# Reading an antibody interface on a THUMP domain

The starting design was an antibody Fv of 234 residues, modeled against the THUMP domain of a probable tRNA sulfurtransferase from Lactobacillus delbrueckii subsp. bulgaricus. Its heavy chain lay along a target helix, while its light chain met the neighboring loops.

Target sequence: EPVNDRLKVVFGIQTYSPVIKTEKSLEAIEKTALELMQATYKAGMTFKVNTRRSDHKFIYDTNQLNQMVADYLYNHMEGLQAEMKHPDMVLLLEIRQDGAYISNQL

Starting design: VH: QVQLVQSGAEVKKPGASVKVSCKASGYNVTRHNIHWVRQAPGQGLEWMGYIIPGDGVTKYAQNFQDRVTMTRDTSISTAYMELSRLRSDDTAVYYCARQDILFGDAQTLSYWGQGTTVTVSS VL: DIVMSQSPSSLSASVGDRVTITCKSSQSLSNSGNNNKALAWYQQKPGKSPKLLIYWASNRASGVPDRFSGSGSGTDFTLTISSLQPEDFATYYCQQIYSSYTFGQGTKLEIK

Predicted complex (target, then binder):
């Protein structure tokens, strides 16, 4: 699913990372999140993990996923800093019936 | 309740290898990196590297890159550090330490093993 | 790897004194602004493992008394103990947690 088109107009030029579909397992979500973060995150930025769930039978809730994915990133990347109010980057996890959709937004 | 218990003291000759173990308990061992830090007699702390226990990925300090190997066996919650081609100046206490992932404490070392003395003498 | 230099190497002080220990890195440990101050401070007593005191330059770890404070950014960082207690006589290390996690060489704090 593409990210909301309205985000495209904020500064005249808007960059989005691709949305990546993966399996609904913690392992697949973590690996995909790491690949995306390694491609886009620069040391000194701040980040936040934000989860949306439309599949309510998924075994991890929003807070669990946010924490587990952030922990995984902290283990695999250096110089990370979380910021909940005004992050430089939001890693968005969307958990749907047909898969997990992962993207980041500046 | 988090504990890191290291293997006992070792005496080695120059040119040998030593393998120090670090058994973790009280937490999910796959969720926290293990760092190795040594301290020669009368000297400061020297970071050697870390291992990511979930997948076995390592990063080593430049000075140890060609002599150190870090491994783990998650089935027994144990990390290992092996240092080869030992020299007398490798005599030190070797510590394992768990990387903390608590909010605000990420990537710091809050839990340490008791240390393992390695003596290299001819 | 980033080199960390501490000063002084040692100092003597009395209970109740205010002491300041400095740590300087070979490259900036902060990104623009000062939002990422990737430096930690540890205390080590003889025969014991190190104990985390301060993370991200200025945050006290859990259970650390408020007489310990840290400050600094970029390449220059300080640890301050506002009123020394008998249990504070130890060796103090800074560690950069930006990349490759190198330690300073230590500052030994002795009782006068």

Numbering runs sequentially along each chain, with no antibody scheme applied. Heavy-chain R31 formed a salt bridge with target E30, and heavy-chain N33, I52, D55, I101 and Q107 lined the target helix from D71 to H76. Both chains reached target E78 in the loop beyond, and the light chain also touched target A43, G44 and Q81. All structures and effects on binding were computed, not measured.

## 1. Heavy-chain K59Y

The mutation modeled here was heavy-chain K59Y, and it appeared to impair binding severely. In CDR-H2, the lysine had rested against target E78 and formed a salt bridge with it. The variant could not be placed reliably on the target, so its contacts were unknown, but tyrosine's lack of a positive charge was a plausible cause.

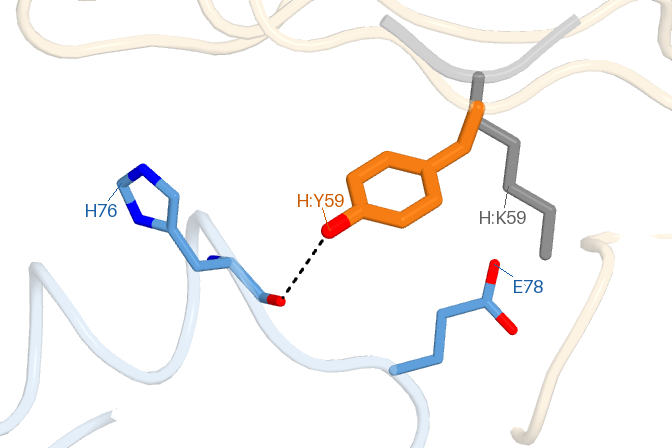
Heavy-chain K59Y near target H76 and E78, with the old side chain in gray, the new one in orange and target residues in blue. Dashes in these pictures mark polar contacts in a single prediction; the text goes by what most predictions agree on, which may be fewer bonds.

## 2. Heavy-chain I52Y

Predicted binding with heavy-chain I52Y improved. The CDR-H2 isoleucine had lain against target N75 and H76. Tyrosine kept both and reached target Y72 as well, suggesting that its broad ring covered more of the helix. Elsewhere, heavy-chain V57 met target H76, and hydrogen bonds appeared from the heavy-chain N33 backbone to target N75 and from light-chain N34 to the target G44 backbone. This variant replaced the start as the incumbent, the best design so far.

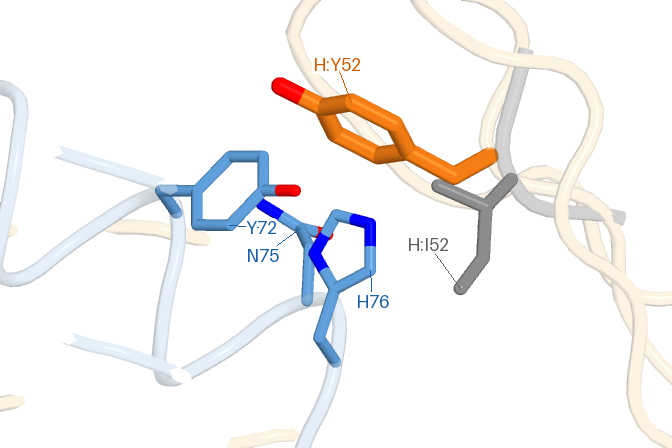
Heavy-chain I52Y beside target Y72, N75 and H76.

## 3. Heavy-chain F103D

Against the incumbent, the heavy-chain F103D variant lost heavily on predicted affinity. The phenylalanine had made no consistent target contact, and the variant had no dependable placement, so contacts did not explain the result. Exchanging a large hydrophobic ring for a small acid may have disturbed the CDR-H3 loop.

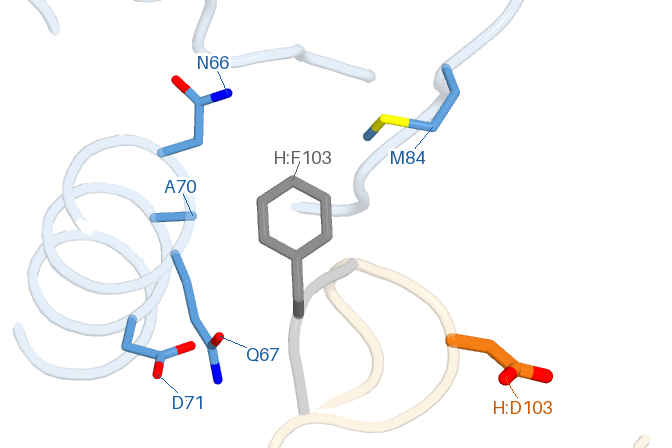
Heavy-chain F103D overlaid on the earlier design's pose, with target N66, Q67, A70, D71 and M84.

## 4. Heavy-chain R31Y and F103I

With heavy-chain R31Y and F103I together, computed binding went down sharply. The CDR-H1 arginine had paired with target E30 and hydrogen-bonded to the target M68 backbone, whereas the phenylalanine had no lasting partner. No trustworthy complex emerged. Loss of the salt bridge was a reasonable suspect, although the effects of the two mutations could not be separated.

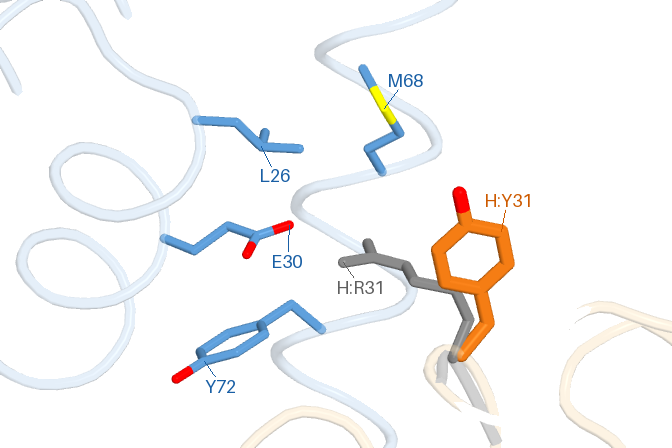
Heavy-chain R31Y overlaid on the earlier design's pose, with target L26, E30, M68 and Y72.

## 5. Heavy-chain N33L and light-chain N36Y

The pairing of heavy-chain N33L with light-chain N36Y was a predicted loser for binding, by a wide margin. Heavy-chain N33 had hydrogen-bonded with target N75. Light-chain N36, in CDR-L1, had bonded to the target G44 backbone and touched target Q81. The variant's position was unresolved. Leucine has no hydrogen-bonding side chain and tyrosine is much bulkier than asparagine, so either mutation could have spoiled a close polar fit.

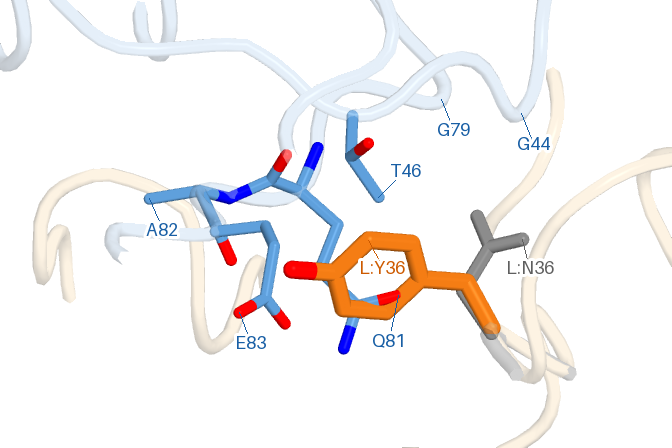
Light-chain N36Y overlaid on the earlier design's pose, with target G44, T46, G79, Q81, A82 and E83.

## 6. Heavy-chain I101N

The modeled interaction of the heavy-chain I101N variant lost much of the incumbent's strength. This CDR-H3 isoleucine had nestled against target D71 and Y74. With asparagine, no convincing arrangement was found. A polar amide was probably a poor substitute for a hydrocarbon surface beside the target's aromatic ring.

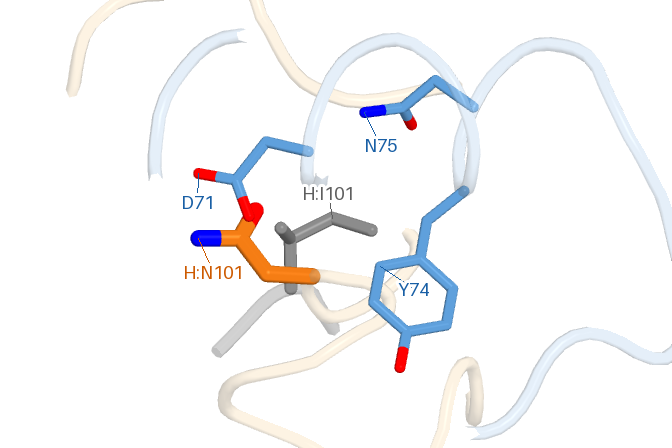
Heavy-chain I101N overlaid on the earlier design's pose, with target D71, Y74 and N75.

## 7. Heavy-chain D105G

When heavy-chain D105G was modeled, it appeared to enhance binding. The CDR-H3 aspartate had only grazed target Y74, and glycine only grazed target Y74 and L80. Next door, however, heavy-chain G104 gained a backbone-to-backbone hydrogen bond with target A82. Heavy-chain Q99 also bonded to target N75, and light-chain N31 met target Q81, while some contacts with target D71, G79 and G44 were lost. Glycine's flexibility may have let the loop settle more favorably. This variant became the incumbent.

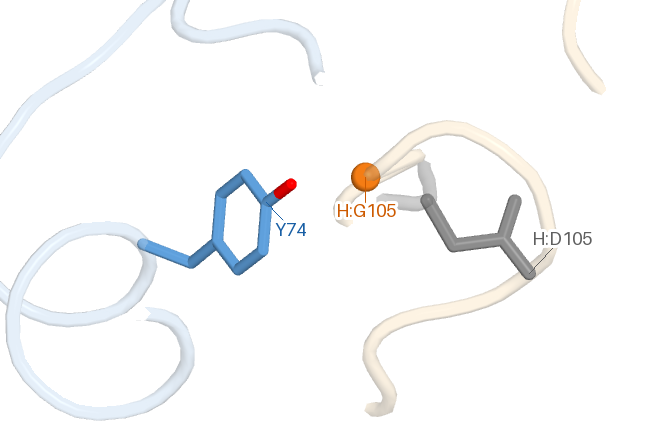
Heavy-chain D105G beside target Y74.

## 8. Heavy-chain Y52H and light-chain Y101R

Predicted binding with heavy-chain Y52H and light-chain Y101R worsened. The smaller histidine kept target N75 and H76 but no longer reached Y72. In CDR-L3, arginine merely brushed target E78, where tyrosine had rested, and formed no salt bridge despite its opposite charge. Hydrogen bonds from heavy-chain Q107 and light-chain S99 also disappeared. Either mutation could have contributed.

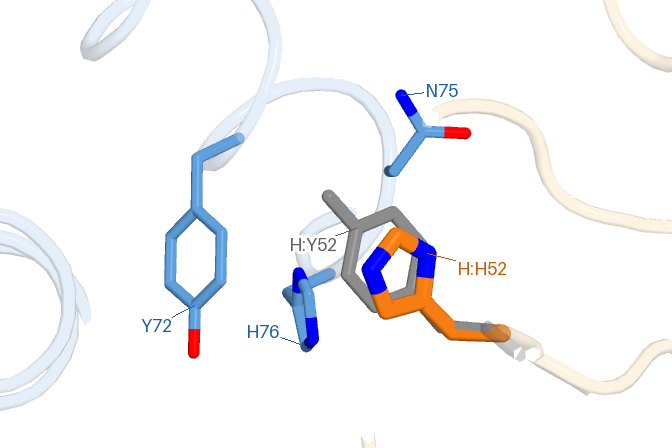
Heavy-chain Y52H beside target Y72, N75 and H76.

## 9. Heavy-chain D55T

Against the incumbent, the heavy-chain D55T variant fell far behind on predicted affinity. The CDR-H2 aspartate had hydrogen-bonded to target Y72 and H76, while threonine held no stable contact. Both target side chains can donate hydrogen bonds, so a carboxylate probably suited them better than a shorter, neutral hydroxyl.

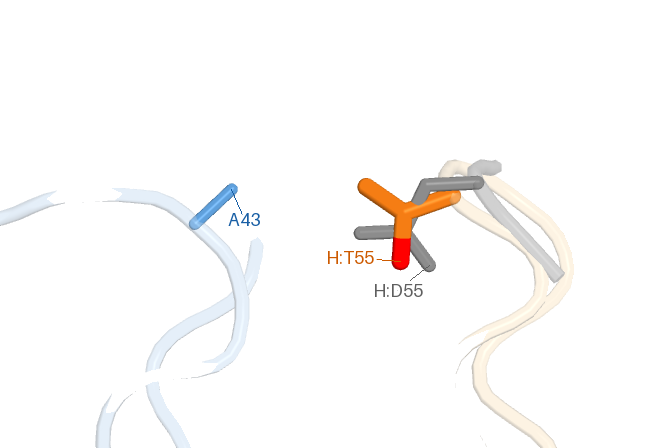
Heavy-chain D55T, with the old binder overlaid on the new pose and target A43 drawn.

## 10. Light-chain N31Y and Y98V

With light-chain N31Y and Y98V, computed binding stayed about the same. In CDR-L1, the new tyrosine lost asparagine's hydrogen bond to target Q81 but touched target G79 as well as G44 and Q81. In CDR-L3, valine gave up target A43 and G44 while keeping the backbone hydrogen bond with target G79. Some heavy-chain hydrogen bonds were also lost. Added packing may have offset these losses, and the incumbent stayed.

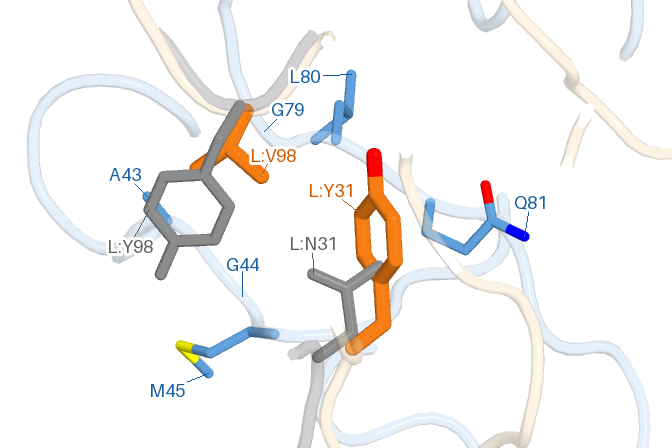
Light-chain N31Y and Y98V among target A43, G44, M45, G79, L80 and Q81.

## 11. Heavy-chain Q107R

Heavy-chain Q107R came out a loser for predicted binding. The CDR-H3 glutamine had hydrogen-bonded to the backbone of target Y74 and M77, at the end of the helix. Arginine instead formed a salt bridge with target D71, bonded to that residue's backbone and to target N75, and leaned on target Y74. The antibody shifted, gaining some contacts but losing hydrogen bonds from heavy-chain R31 and N33. The new charge pair apparently did not repay the rearrangement.

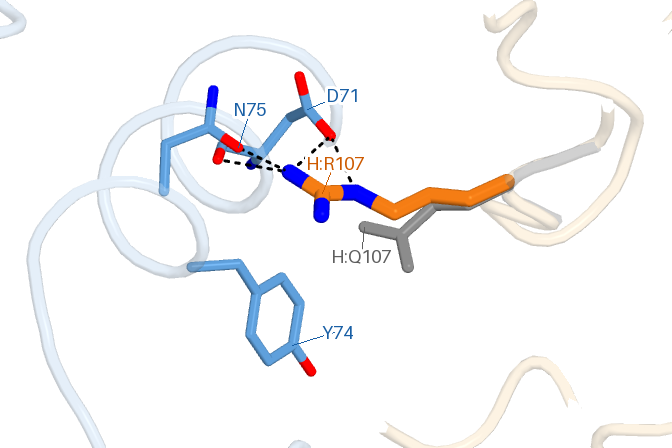
Heavy-chain Q107R near target D71, Y74 and N75, with the old binder overlaid on the new pose.

## 12. Heavy-chain R31F

The modeled interaction of the heavy-chain R31F variant was far weaker than the incumbent's. Phenylalanine could reproduce neither the salt bridge to target E30 nor the hydrogen bond to the target M68 backbone, and the variant found no well-defined position. As a single mutation, it supported the suspicion from variant 4 that an aromatic ring could not replace this arginine.

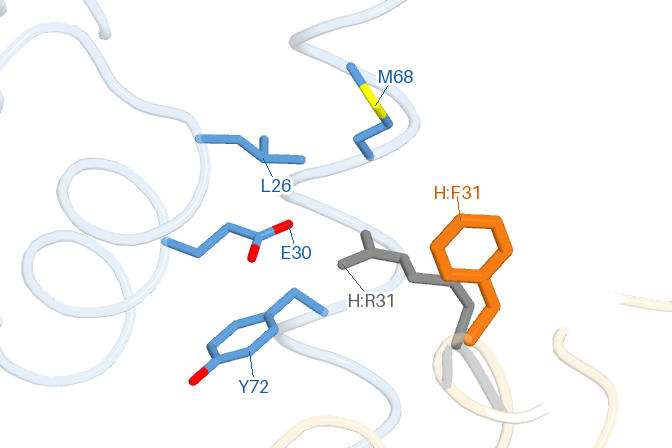
Heavy-chain R31F overlaid on the earlier design's pose, with target L26, E30, M68 and Y72.

## 13. Light-chain N31P and Y98L

Light-chain N31P and Y98L were modeled together, and they appeared to enhance binding. Proline only skimmed target A43 and G44, giving up target Q81. Leucine kept tyrosine's packing against target A43 and its backbone bond with G79, but not its hydrogen bond to A43 or contact with G44. Heavy-chain Y50 gained packing against target E78 and heavy-chain Q107 bonded to the target G79 backbone, while light-chain S32 lost hydrogen bonds.

Proline may have stiffened CDR-L1, or leucine may have fitted more comfortably, but neither was tested alone. Both were carried into the new incumbent.

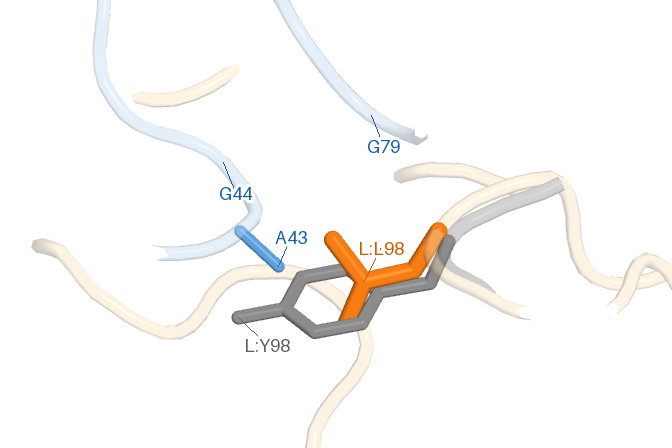
Light-chain Y98L beside target A43, G44 and G79.

## 14. Heavy-chain D55I

Predicted binding with heavy-chain D55I worsened greatly. Aspartate's hydrogen bond to target H76 gave way to glancing contact with target Y72 and H76, and new packing between light-chain P31 and target G44 did not compensate. Together with the threonine variant, this suggested a need for a well-placed hydrogen-bond acceptor.

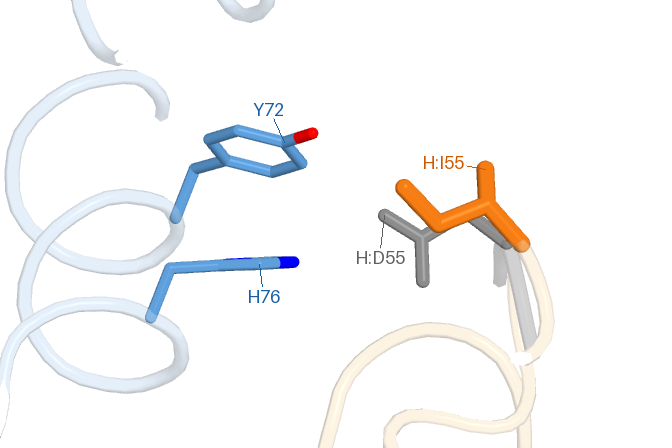
Heavy-chain D55I beside target Y72 and H76.

## 15. Heavy-chain N33D

Against the incumbent, the heavy-chain N33D variant lost badly on predicted affinity. Aspartate still touched target N75 and bonded to it through its own backbone, but the hydrogen bonds made by the asparagine side chain vanished. Gains at heavy-chain D55, K59 and Q99 did not make up for this. Aspartate resembles asparagine in shape, yet its side chain, like the leucine in variant 5, lacks a hydrogen-bond donor, which probably mattered here.

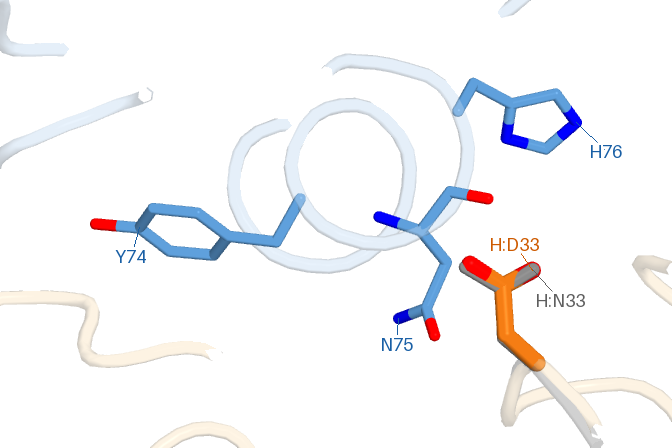
Heavy-chain N33D beside target Y74, N75 and H76.

## The best design and what the target favored

The best design was variant 13, carrying heavy-chain I52Y and D105G with light-chain N31P and Y98L. It was predicted to bind far better than the start, and its interface was modeled with confidence.

Final design: VH: QVQLVQSGAEVKKPGASVKVSCKASGYNVTRHNIHWVRQAPGQGLEWMGYIYPGDGVTKYAQNFQDRVTMTRDTSISTAYMELSRLRSDDTAVYYCARQDILFGGAQTLSYWGQGTTVTVSS VL: DIVMSQSPSSLSASVGDRVTITCKSSQSLSPSGNNNKALAWYQQKPGKSPKLLIYWASNRASGVPDRFSGSGSGTDFTLTISSLQPEDFATYYCQQILSSYTFGQGTKLEIK

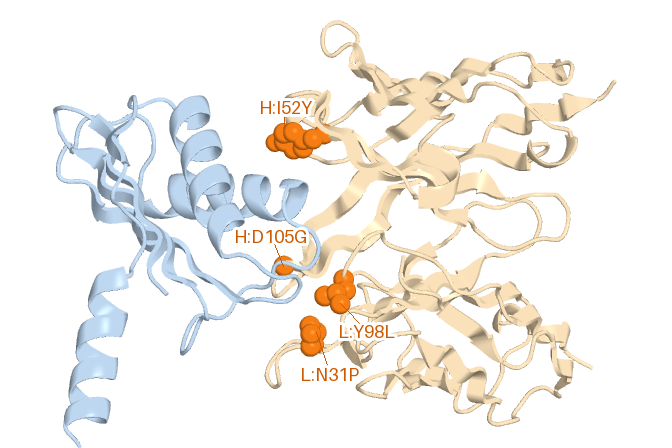
The whole final complex, with the target in pale blue, the binder in pale orange and side chains that differ from the start as orange spheres.

Along the target's helices, the predictions favored specific polar partners on the heavy chain: arginine at 31 for target E30, asparagine at 33 for target N75, aspartate at 55 for target H76, and glutamine at 107 for the backbone at the helix end. They also favored a tyrosine at heavy-chain 52 spanning target Y72, N75 and H76, and a hydrophobic side chain at heavy-chain 101 against target Y74.

At the target's loops, the preferred design surrounded E78 with positively charged heavy-chain K59, supported by heavy-chain Y50 and light-chain S99 and Y101. CDR-H3 fared best with glycine at 105 and phenylalanine retained at 103, although neither made much direct contact. Light-chain positions 31 and 98 were more tolerant, with proline and leucine favored as a pair.

The predictions argued against replacing the salt-bridging residues with aromatics, removing hydrogen-bond donors or acceptors facing the helix, and making the hydrophobic CDR-H3 residues polar. They also gave no support to adding an arginine simply because an acidic target residue lay nearby.